The target was a non-specific serine/threonine protein kinase from the Bacteroidota/Chlorobiota group, possibly a single domain of it.

Target sequence: MSDPLLQLKKVIDALYPVPPADWEAFAGFWKPFTAKRKEVLTQAGEAEKYLYFVVEGVQRVFYYDEQNREATLVFTYAPSFGGVLDAFLLQQPSRYYYETLTPSVFLRAPAPELLALINQRSTLSYMIRQGLTNTLSGVLERLVELQCYSSEEKFKKLLQRSPHILQLVPHKYLANYLGIEATNFSKLINKVKI

Starting binder sequence: MSASGRVVLQAGDLVVREVPSDGGRKFRVEYRGKSFDIRASEEWLERQYERNLEQEWDLEEIAEFFQPFSKLSANYRELLKEE

Modelled complex:
Amino acid sequence: MSDPLLQLKKVIDALYPVPPADWEAFAGFWKPFTAKRKEVLTQAGEAEKYLYFVVEGVQRVFYYDEQNREATLVFTYAPSFGGVLDAFLLQQPSRYYYETLTPSVFLRAPAPELLALINQRSTLSYMIRQGLTNTLSGVLERLVELQCYSSEEKFKKLLQRSPHILQLVPHKYLANYLGIEATNFSKLINKVKI
Amino acid sequence: MSASGRVVLQAGDLVVREVPSDGGRKFRVEYRGKSFDIRASEEWLERQYERNLEQEWDLEEIAEFFQPFSKLSANYRELLKEE
């Protein structure tokens, strides 16, 4: 497998040029961590203790409430940051869960120390701003799809963007992510032509 | 046409059996009263099952994994050839 720190550096460099000294300081916080399937890494109501970088496996950020309503908000898989990012950046109790959907391999960094470094180094702050801007753009696009697209259009778009996701993520989570009832999702697989 | 009912994979309620085919090999994936057919090699089936077990998918999830390959068959496999 490739070196996880080299993967992390590639992701960082794609967001913003980071000087070697800032990279070395940033890189120093990240340690290996593994989890089994269906391990809850962040509980709703709790502080986000870490930022994660996904090396292997699939995870999700999801909402779940006292009425048993569930919404899958984001999948994370390599190479990507993971965790409940708004809770990490705002230093507020999370409103969401972060859980593994497969056995997973990460690097993780302690949230207080990492955030303090980011706030001290302007290039790291600019890198984070670019990452947040990319995330915001994706969220707005997804909001349009949830409001305007039929179930068939949402499913076709998923296949066009990420055909491999049907192999990575159990289908019930994909259905929940698209706002499609599980039996309807199964019927779409049988019906849609590509 | 092959006249086979041979079970090639069984795990709890998940059963995969070879079924008659007029060309190539065809397998029926059965799980809790639902079924569909896919065209594949037995080696490919075994490889996918093993991978899904390594990812700790449950049997229902594994059965559903195969479903796109029944309806989206050749076009879906072409999209996945980047592996």

Every structure and binding outcome described here was predicted by computation rather than measured.

## Round 1: D58, Y76, L80, E83

The binder's mutations were D58→E, Y76→F, L80→M and E83→D. Y76 had hydrogen-bonded to the backbone of target P163, L80 and E83 had lain against target H164, and D58 had grazed target R37. With these in place, predicted engagement was far worse than for the starting parent sequence, which was kept. No reliable pose emerged. Losing the tyrosine hydroxyl may have contributed.

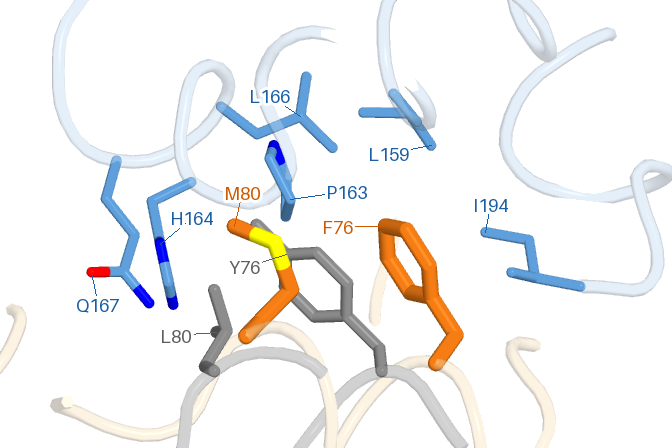
Y76→F and L80→M near target P163, H164 and L166, with old side chains gray, new ones orange and target residues blue. These views use one predicted model apiece and draw its polar contacts as dashes; the discussion ignores those that don't recur across predictions.

## Round 2: R51, E54, Q55, L72

Next came R51→L, E54→W, Q55→M and L72→I. Q55 had rested on target T102, while the others made only glancing contacts. This sequence was predicted to bind far more loosely and was dropped. Its placement was uncertain, perhaps because greasy replacements in helix 1 suited polar target neighbours such as T102 and Q167 poorly.

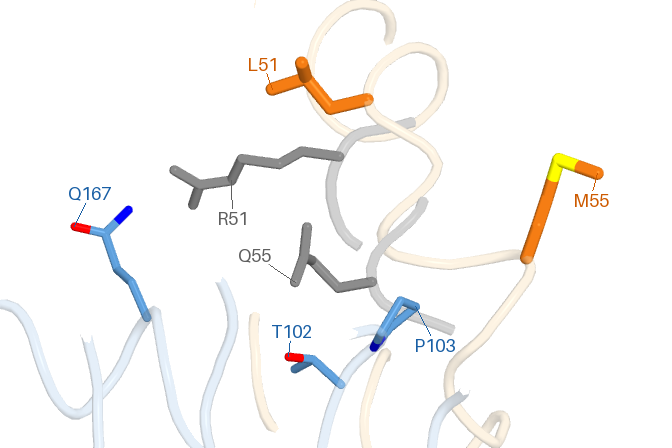
Q55→M and R51→L, overlaid on the parent's pose, near target T102, P103 and Q167.

## Round 3: E56, D58

E56→M and D58→I changed a binder loop beside target R37. The backbone of E56 had hydrogen-bonded to that arginine, and D58 had brushed it. For predicted binding, the pair was strongly detrimental and was discarded. The model found no convincing pose, possibly because negative charge had been stripped from beside a positive residue.

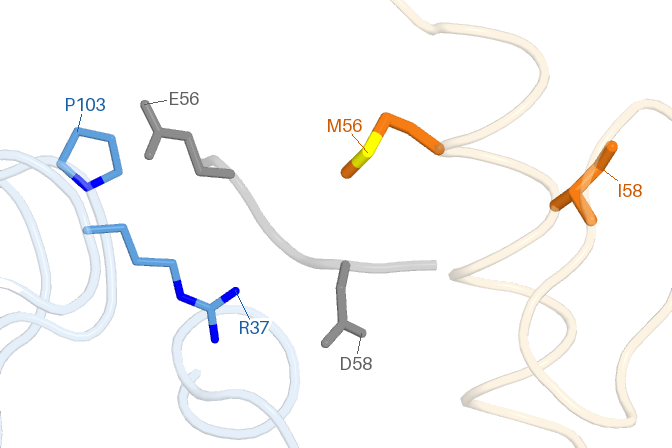
E56→M and D58→I, overlaid on the parent's pose, near target R37 and P103.

## Round 4: Q48, E56

Q48→D altered a helix 1 residue that skimmed target Q167, and E56→A shortened a side chain lying against target R37 and P103. The computed verdict was much worsened binding, so the parent sequence stayed. No dependable complex formed. Alanine could still make the backbone hydrogen bond, so lost packing or the new aspartate seemed likelier causes.

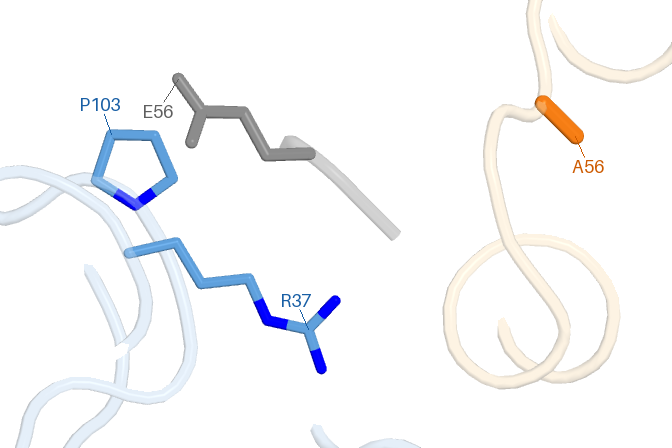
E56→A, overlaid on the parent's pose, near target R37 and P103.

## Round 5: Y49, P68, K71, L79

This round combined Y49→L, P68→D, K71→Y and L79→F. In helix 2, P68 had sat against target L166, H171 and I189, and K71 against N190. L79 had touched target P163 and I194, while Y49 had no consistent contact. The binder bearing them outperformed the parent sequence in prediction and replaced it.

D68 hydrogen-bonded to target H171 and S186, while binder Q67 lost its bonds to S186. Y71 spread across target S186, I189 and N190, F79 kept only P163, and binder Q48 gained a hydrogen bond to target Q167. A carboxylate accepting hydrogen bonds and a ring covering more surface plausibly helped, though neither was tested alone.

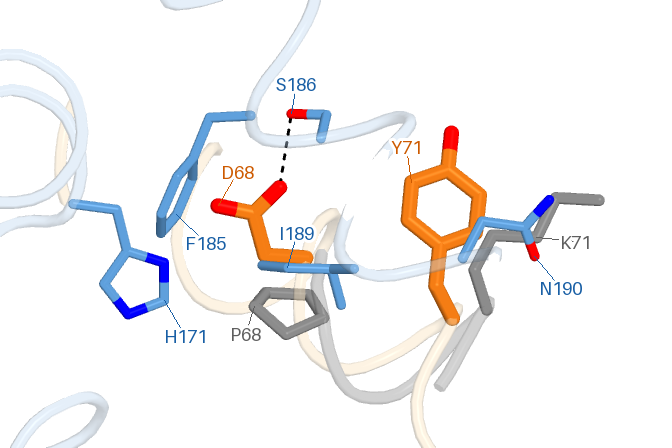
P68→D and K71→Y near target H171, S186, I189 and N190, with the old binder overlaid on the new pose.

## Round 6: E56, L72

E56→D shortened the loop residue touching target R37 and P103, and L72→D put a charge where leucine had met target I189. With both in place, modelled engagement was far worse, and the parent sequence stood. No pose was trustworthy. A carboxylate against isoleucine would be costly, although E56→D might also have hurt.

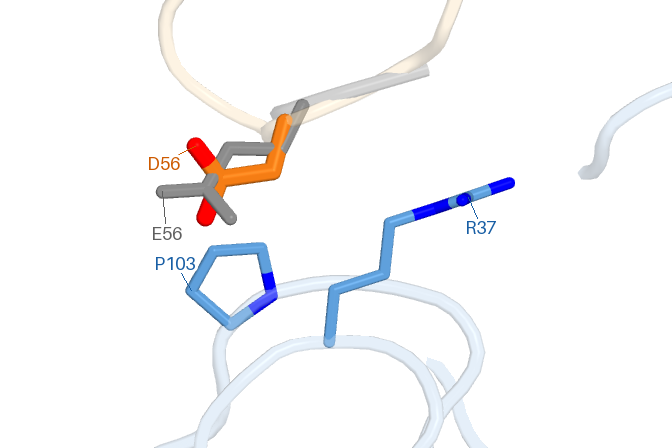
E56→D, overlaid on the parent's pose, near target R37 and P103.

## Round 7: E61, E64

E61→D and E64→D shortened acids in helix 2. E61 had formed salt bridges with target R37 and K172, and E64 had leaned on target H171. This sequence was predicted to bind more tightly and became the parent sequence.

D61 kept K172 and released R37, which paired with binder D58 instead. D64 drew back from H171, and binder W57 regained contact with target L168. Giving each basic residue its own acidic partner may have explained the gain.

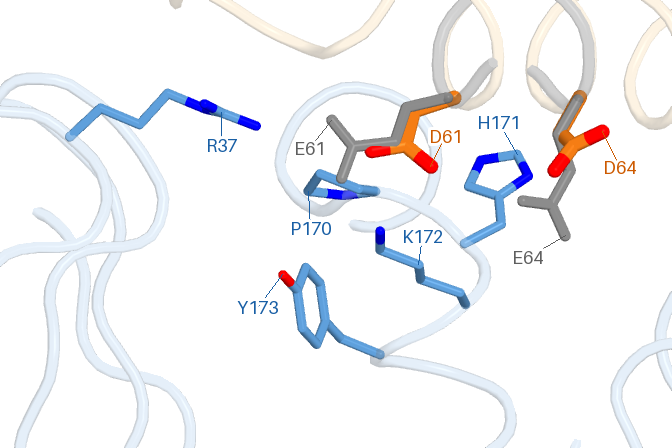
E61→D and E64→D near target R37, H171 and K172.

## Round 8: R51, E54, D61, L80

The mutations were R51→Q, E54→D, D61→A and L80→I. R51 had hydrogen-bonded to the backbone of target Q167, and D61 had paired with target K172. E54 and L80 had little contact. The set was highly detrimental to predicted binding and was not kept. The binder had no clear position, and losing the K172 salt bridge was one plausible cause.

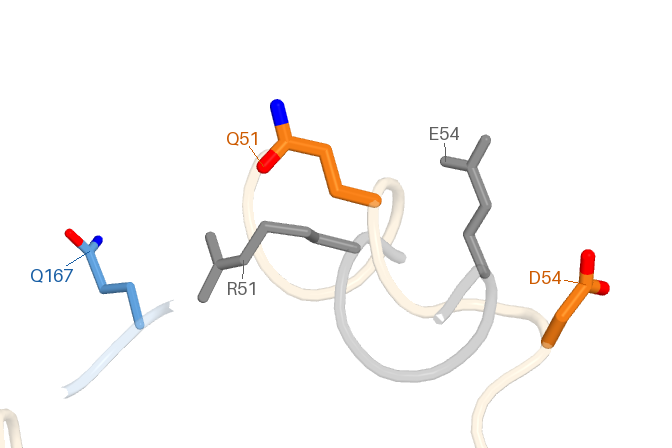
R51→Q and E54→D, overlaid on the parent's pose, near target Q167.

## Round 9: E56, F65

E56→D, at the contact with target R37 and P103, was paired with F65→M, whose original ring had covered target Q167 and H171. Predicted binding worsened sharply, leaving the parent sequence unchanged. The pose was unreliable. Aspartate may have been too short for P103, or methionine a poor substitute for a flat ring.

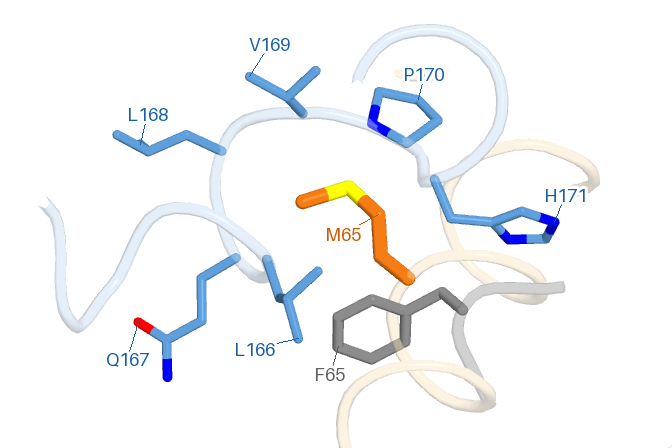
F65→M near target L166, Q167 and H171.

## Round 10: F69, F79

F69→M replaced a helix 2 ring touching target L166, Q167 and H171, and F79→H a helix 3 ring touching target P163 and I194. This binder was predicted to outperform the parent sequence and took its place. M69 contacted only L166, and H79 just grazed target H164. The reduced contact did not explain the gain, though less bulk might have let neighbouring residues settle.

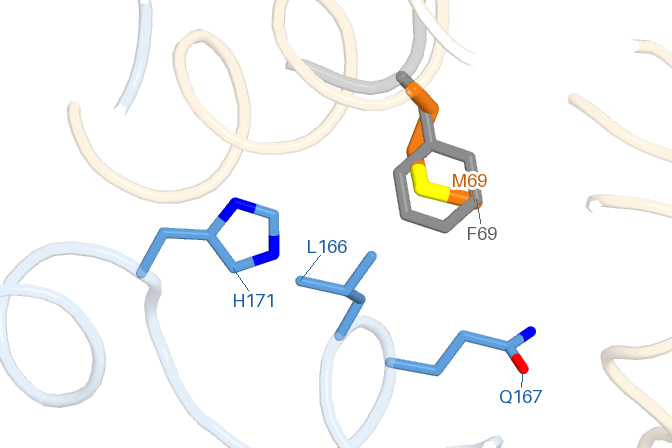
F69→M near target L166, Q167 and H171.

## Round 11: E54, E56

E54→A trimmed a residue that brushed target P103, and E56→Q neutralised the one touching R37 and P103. With these mutations, predicted engagement was about as good as before, and the parent sequence was retained. Q56 preserved both the backbone hydrogen bond and the packing. Position 56 therefore seemed not to need a charge, and glutamine's similar length and polarity may have sufficed.

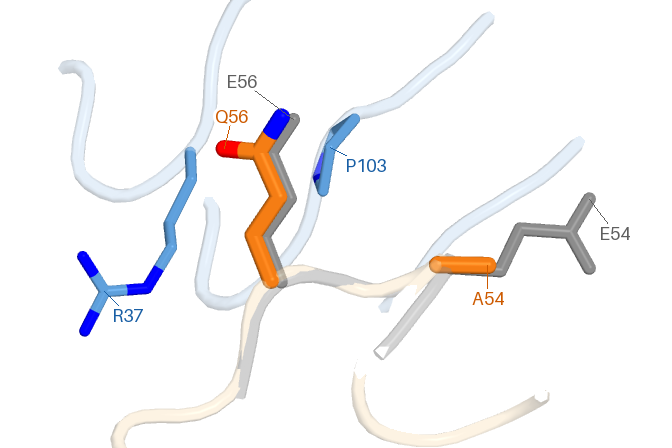
E56→Q and E54→A near target R37 and P103.

## Round 12: F65, Y76

F65→P removed the ring lying on target L166, Q167 and H171, and Y76→R the one on target I194. This sequence was expected to bind much more loosely and was set aside. No credible pose remained. Proline could have distorted helix 2, and arginine was probably a poor partner for isoleucine.

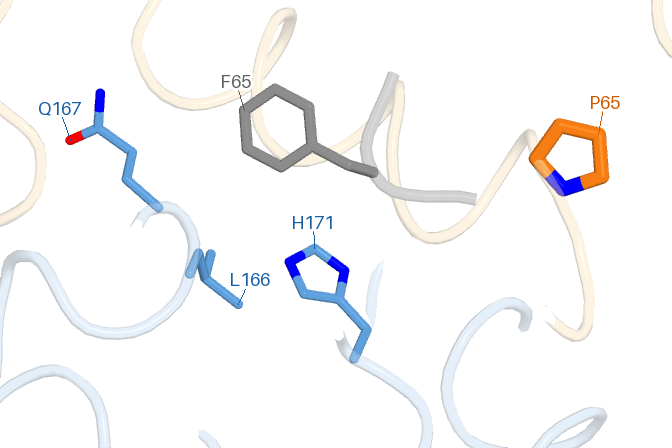
F65→P, overlaid on the parent's pose, near target L166, Q167 and H171.

## Round 13: R51, F65, Q67, L72

This round made R51→K, F65→W, Q67→R and L72→I. R51 and F65 had both met target Q167, L72 had touched target I189 and I194, and Q67 had no lasting contact. The combination was strongly detrimental to computed binding, so the parent sequence remained.

W65 hydrogen-bonded to the backbone of target L166, R67 bonded to target S186, and I72 kept leucine's contacts. However, K51 lost arginine's bond to the Q167 backbone, and binder W57 slipped off Q167. Disturbance around that glutamine may have outweighed the new bonds.

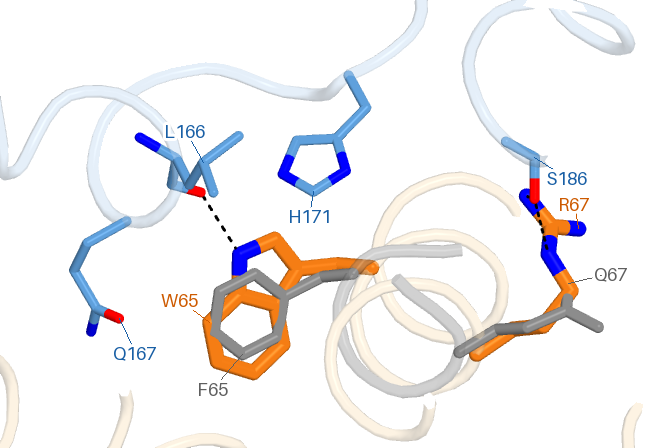
F65→W and Q67→R near target L166, Q167, H171 and S186.

## Round 14: Q48, H79

Q48→R changed a hydrogen-bond partner of target Q167, and H79→F restored phenylalanine where histidine had skimmed target H164. Predicted binding worsened, and neither mutation was kept. F79 rested on target P163. R48 bonded to and lay against Q167, but binder R51 lost its hold there, suggesting that the arginines competed for the site.

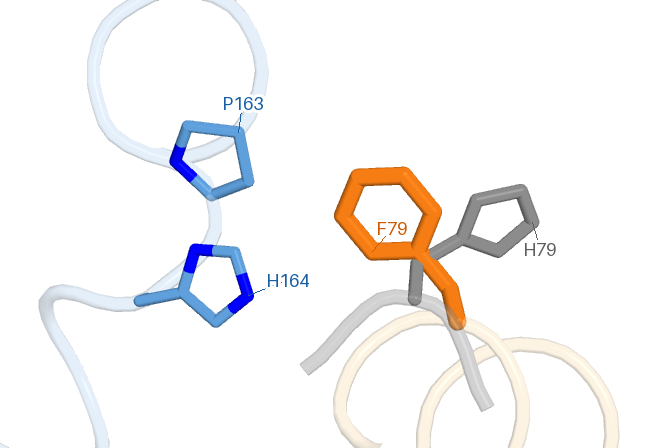
H79→F near target P163 and H164.

## Round 15: R51, D58, Y71, S73

The mutations were R51→A, D58→E, Y71→M and S73→Y. R51 had bonded to target Q167, D58 had paired with R37, Y71 had covered I189 and N190, and S73 had hydrogen-bonded to the backbone of I194. In prediction, this binder badly underperformed the parent sequence and was dropped. It lacked a dependable pose, and with so many anchors altered, no single cause could be identified.

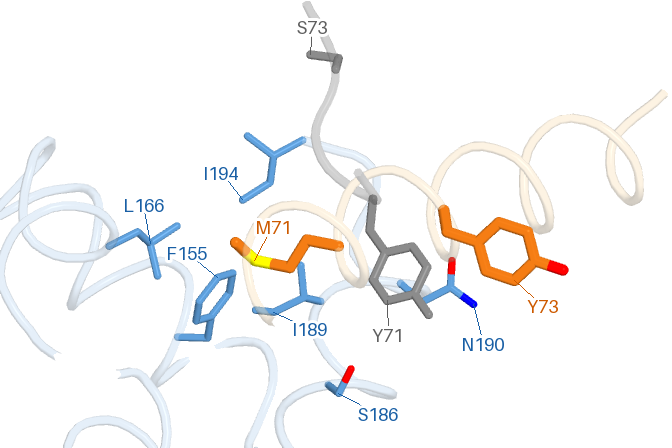
Y71→M and S73→Y, overlaid on the parent's pose, near target I189, N190 and I194.

## Round 16: D61, S73

D61→Q neutralised the partner of target K172, and S73→D placed an acid at the contact with target I194. With both in place, predicted engagement was far worse, and the parent sequence held. No firm pose appeared. The salt bridge was no longer possible, and aspartate may have been repelled by the chain-ending carboxylate of I194.

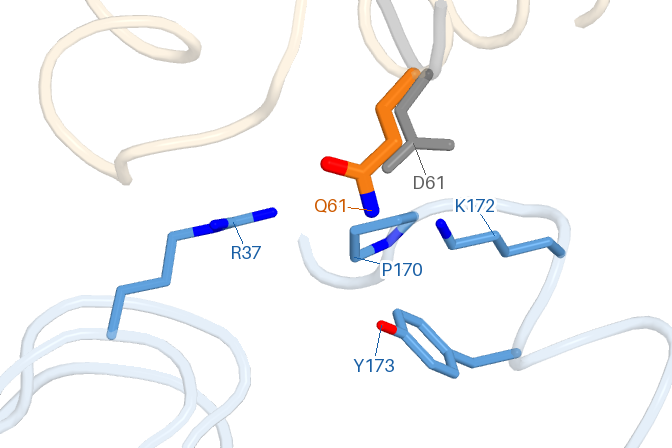
D61→Q, overlaid on the parent's pose, near target R37, P170 and K172.

## Final design and target preferences

The best design came from round 10 and carried Y49→L, E61→D, E64→D, P68→D, F69→M, K71→Y and L79→H. It was predicted to bind far better than the start, with a confidently modelled interface.

Final sequence: MSASGRVVLQAGDLVVREVPSDGGRKFRVEYRGKSFDIRASEEWLERQLERNLEQEWDLEDIADFFQDMSYLSANYREHLKEE

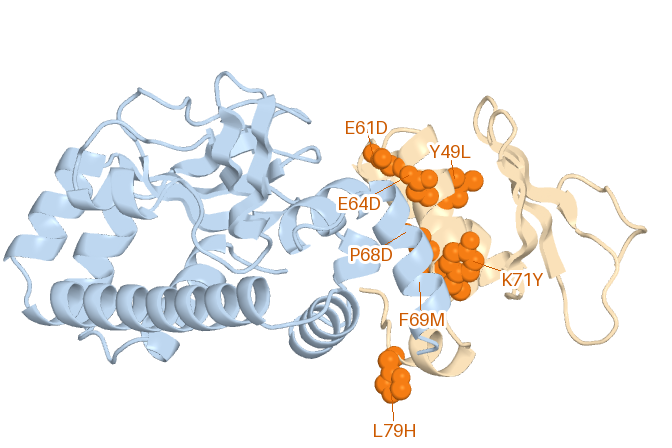
The final complex, with the target pale blue, the binder pale orange and side chains differing from the start as orange spheres.

Because mutations always came in groups, individual preferences remained inferences. The predictions favored aromatic binder residues W57 and F65 over the target's L166–H171 stretch, with M69 against L166 and the polar Q48 and R51 bonding to Q167. They also favored binder aspartates at 58 for target R37, at 61 for K172, and at 68 for H171 and S186. Position 56 accepted glutamate or glutamine. At the target's C-terminal end, the favored arrangement was binder Y71, L72 and Y76 covering I189, N190 and I194, with a small S73 bonding to the backbone.

The predictions disfavored variants that neutralised D61, replaced R51, F65 or S73, shortened residue 56 or made it hydrophobic, or put charges at 72 or 76. Added contacts did not reliably improve predicted binding, particularly when existing contacts with target Q167 were lost.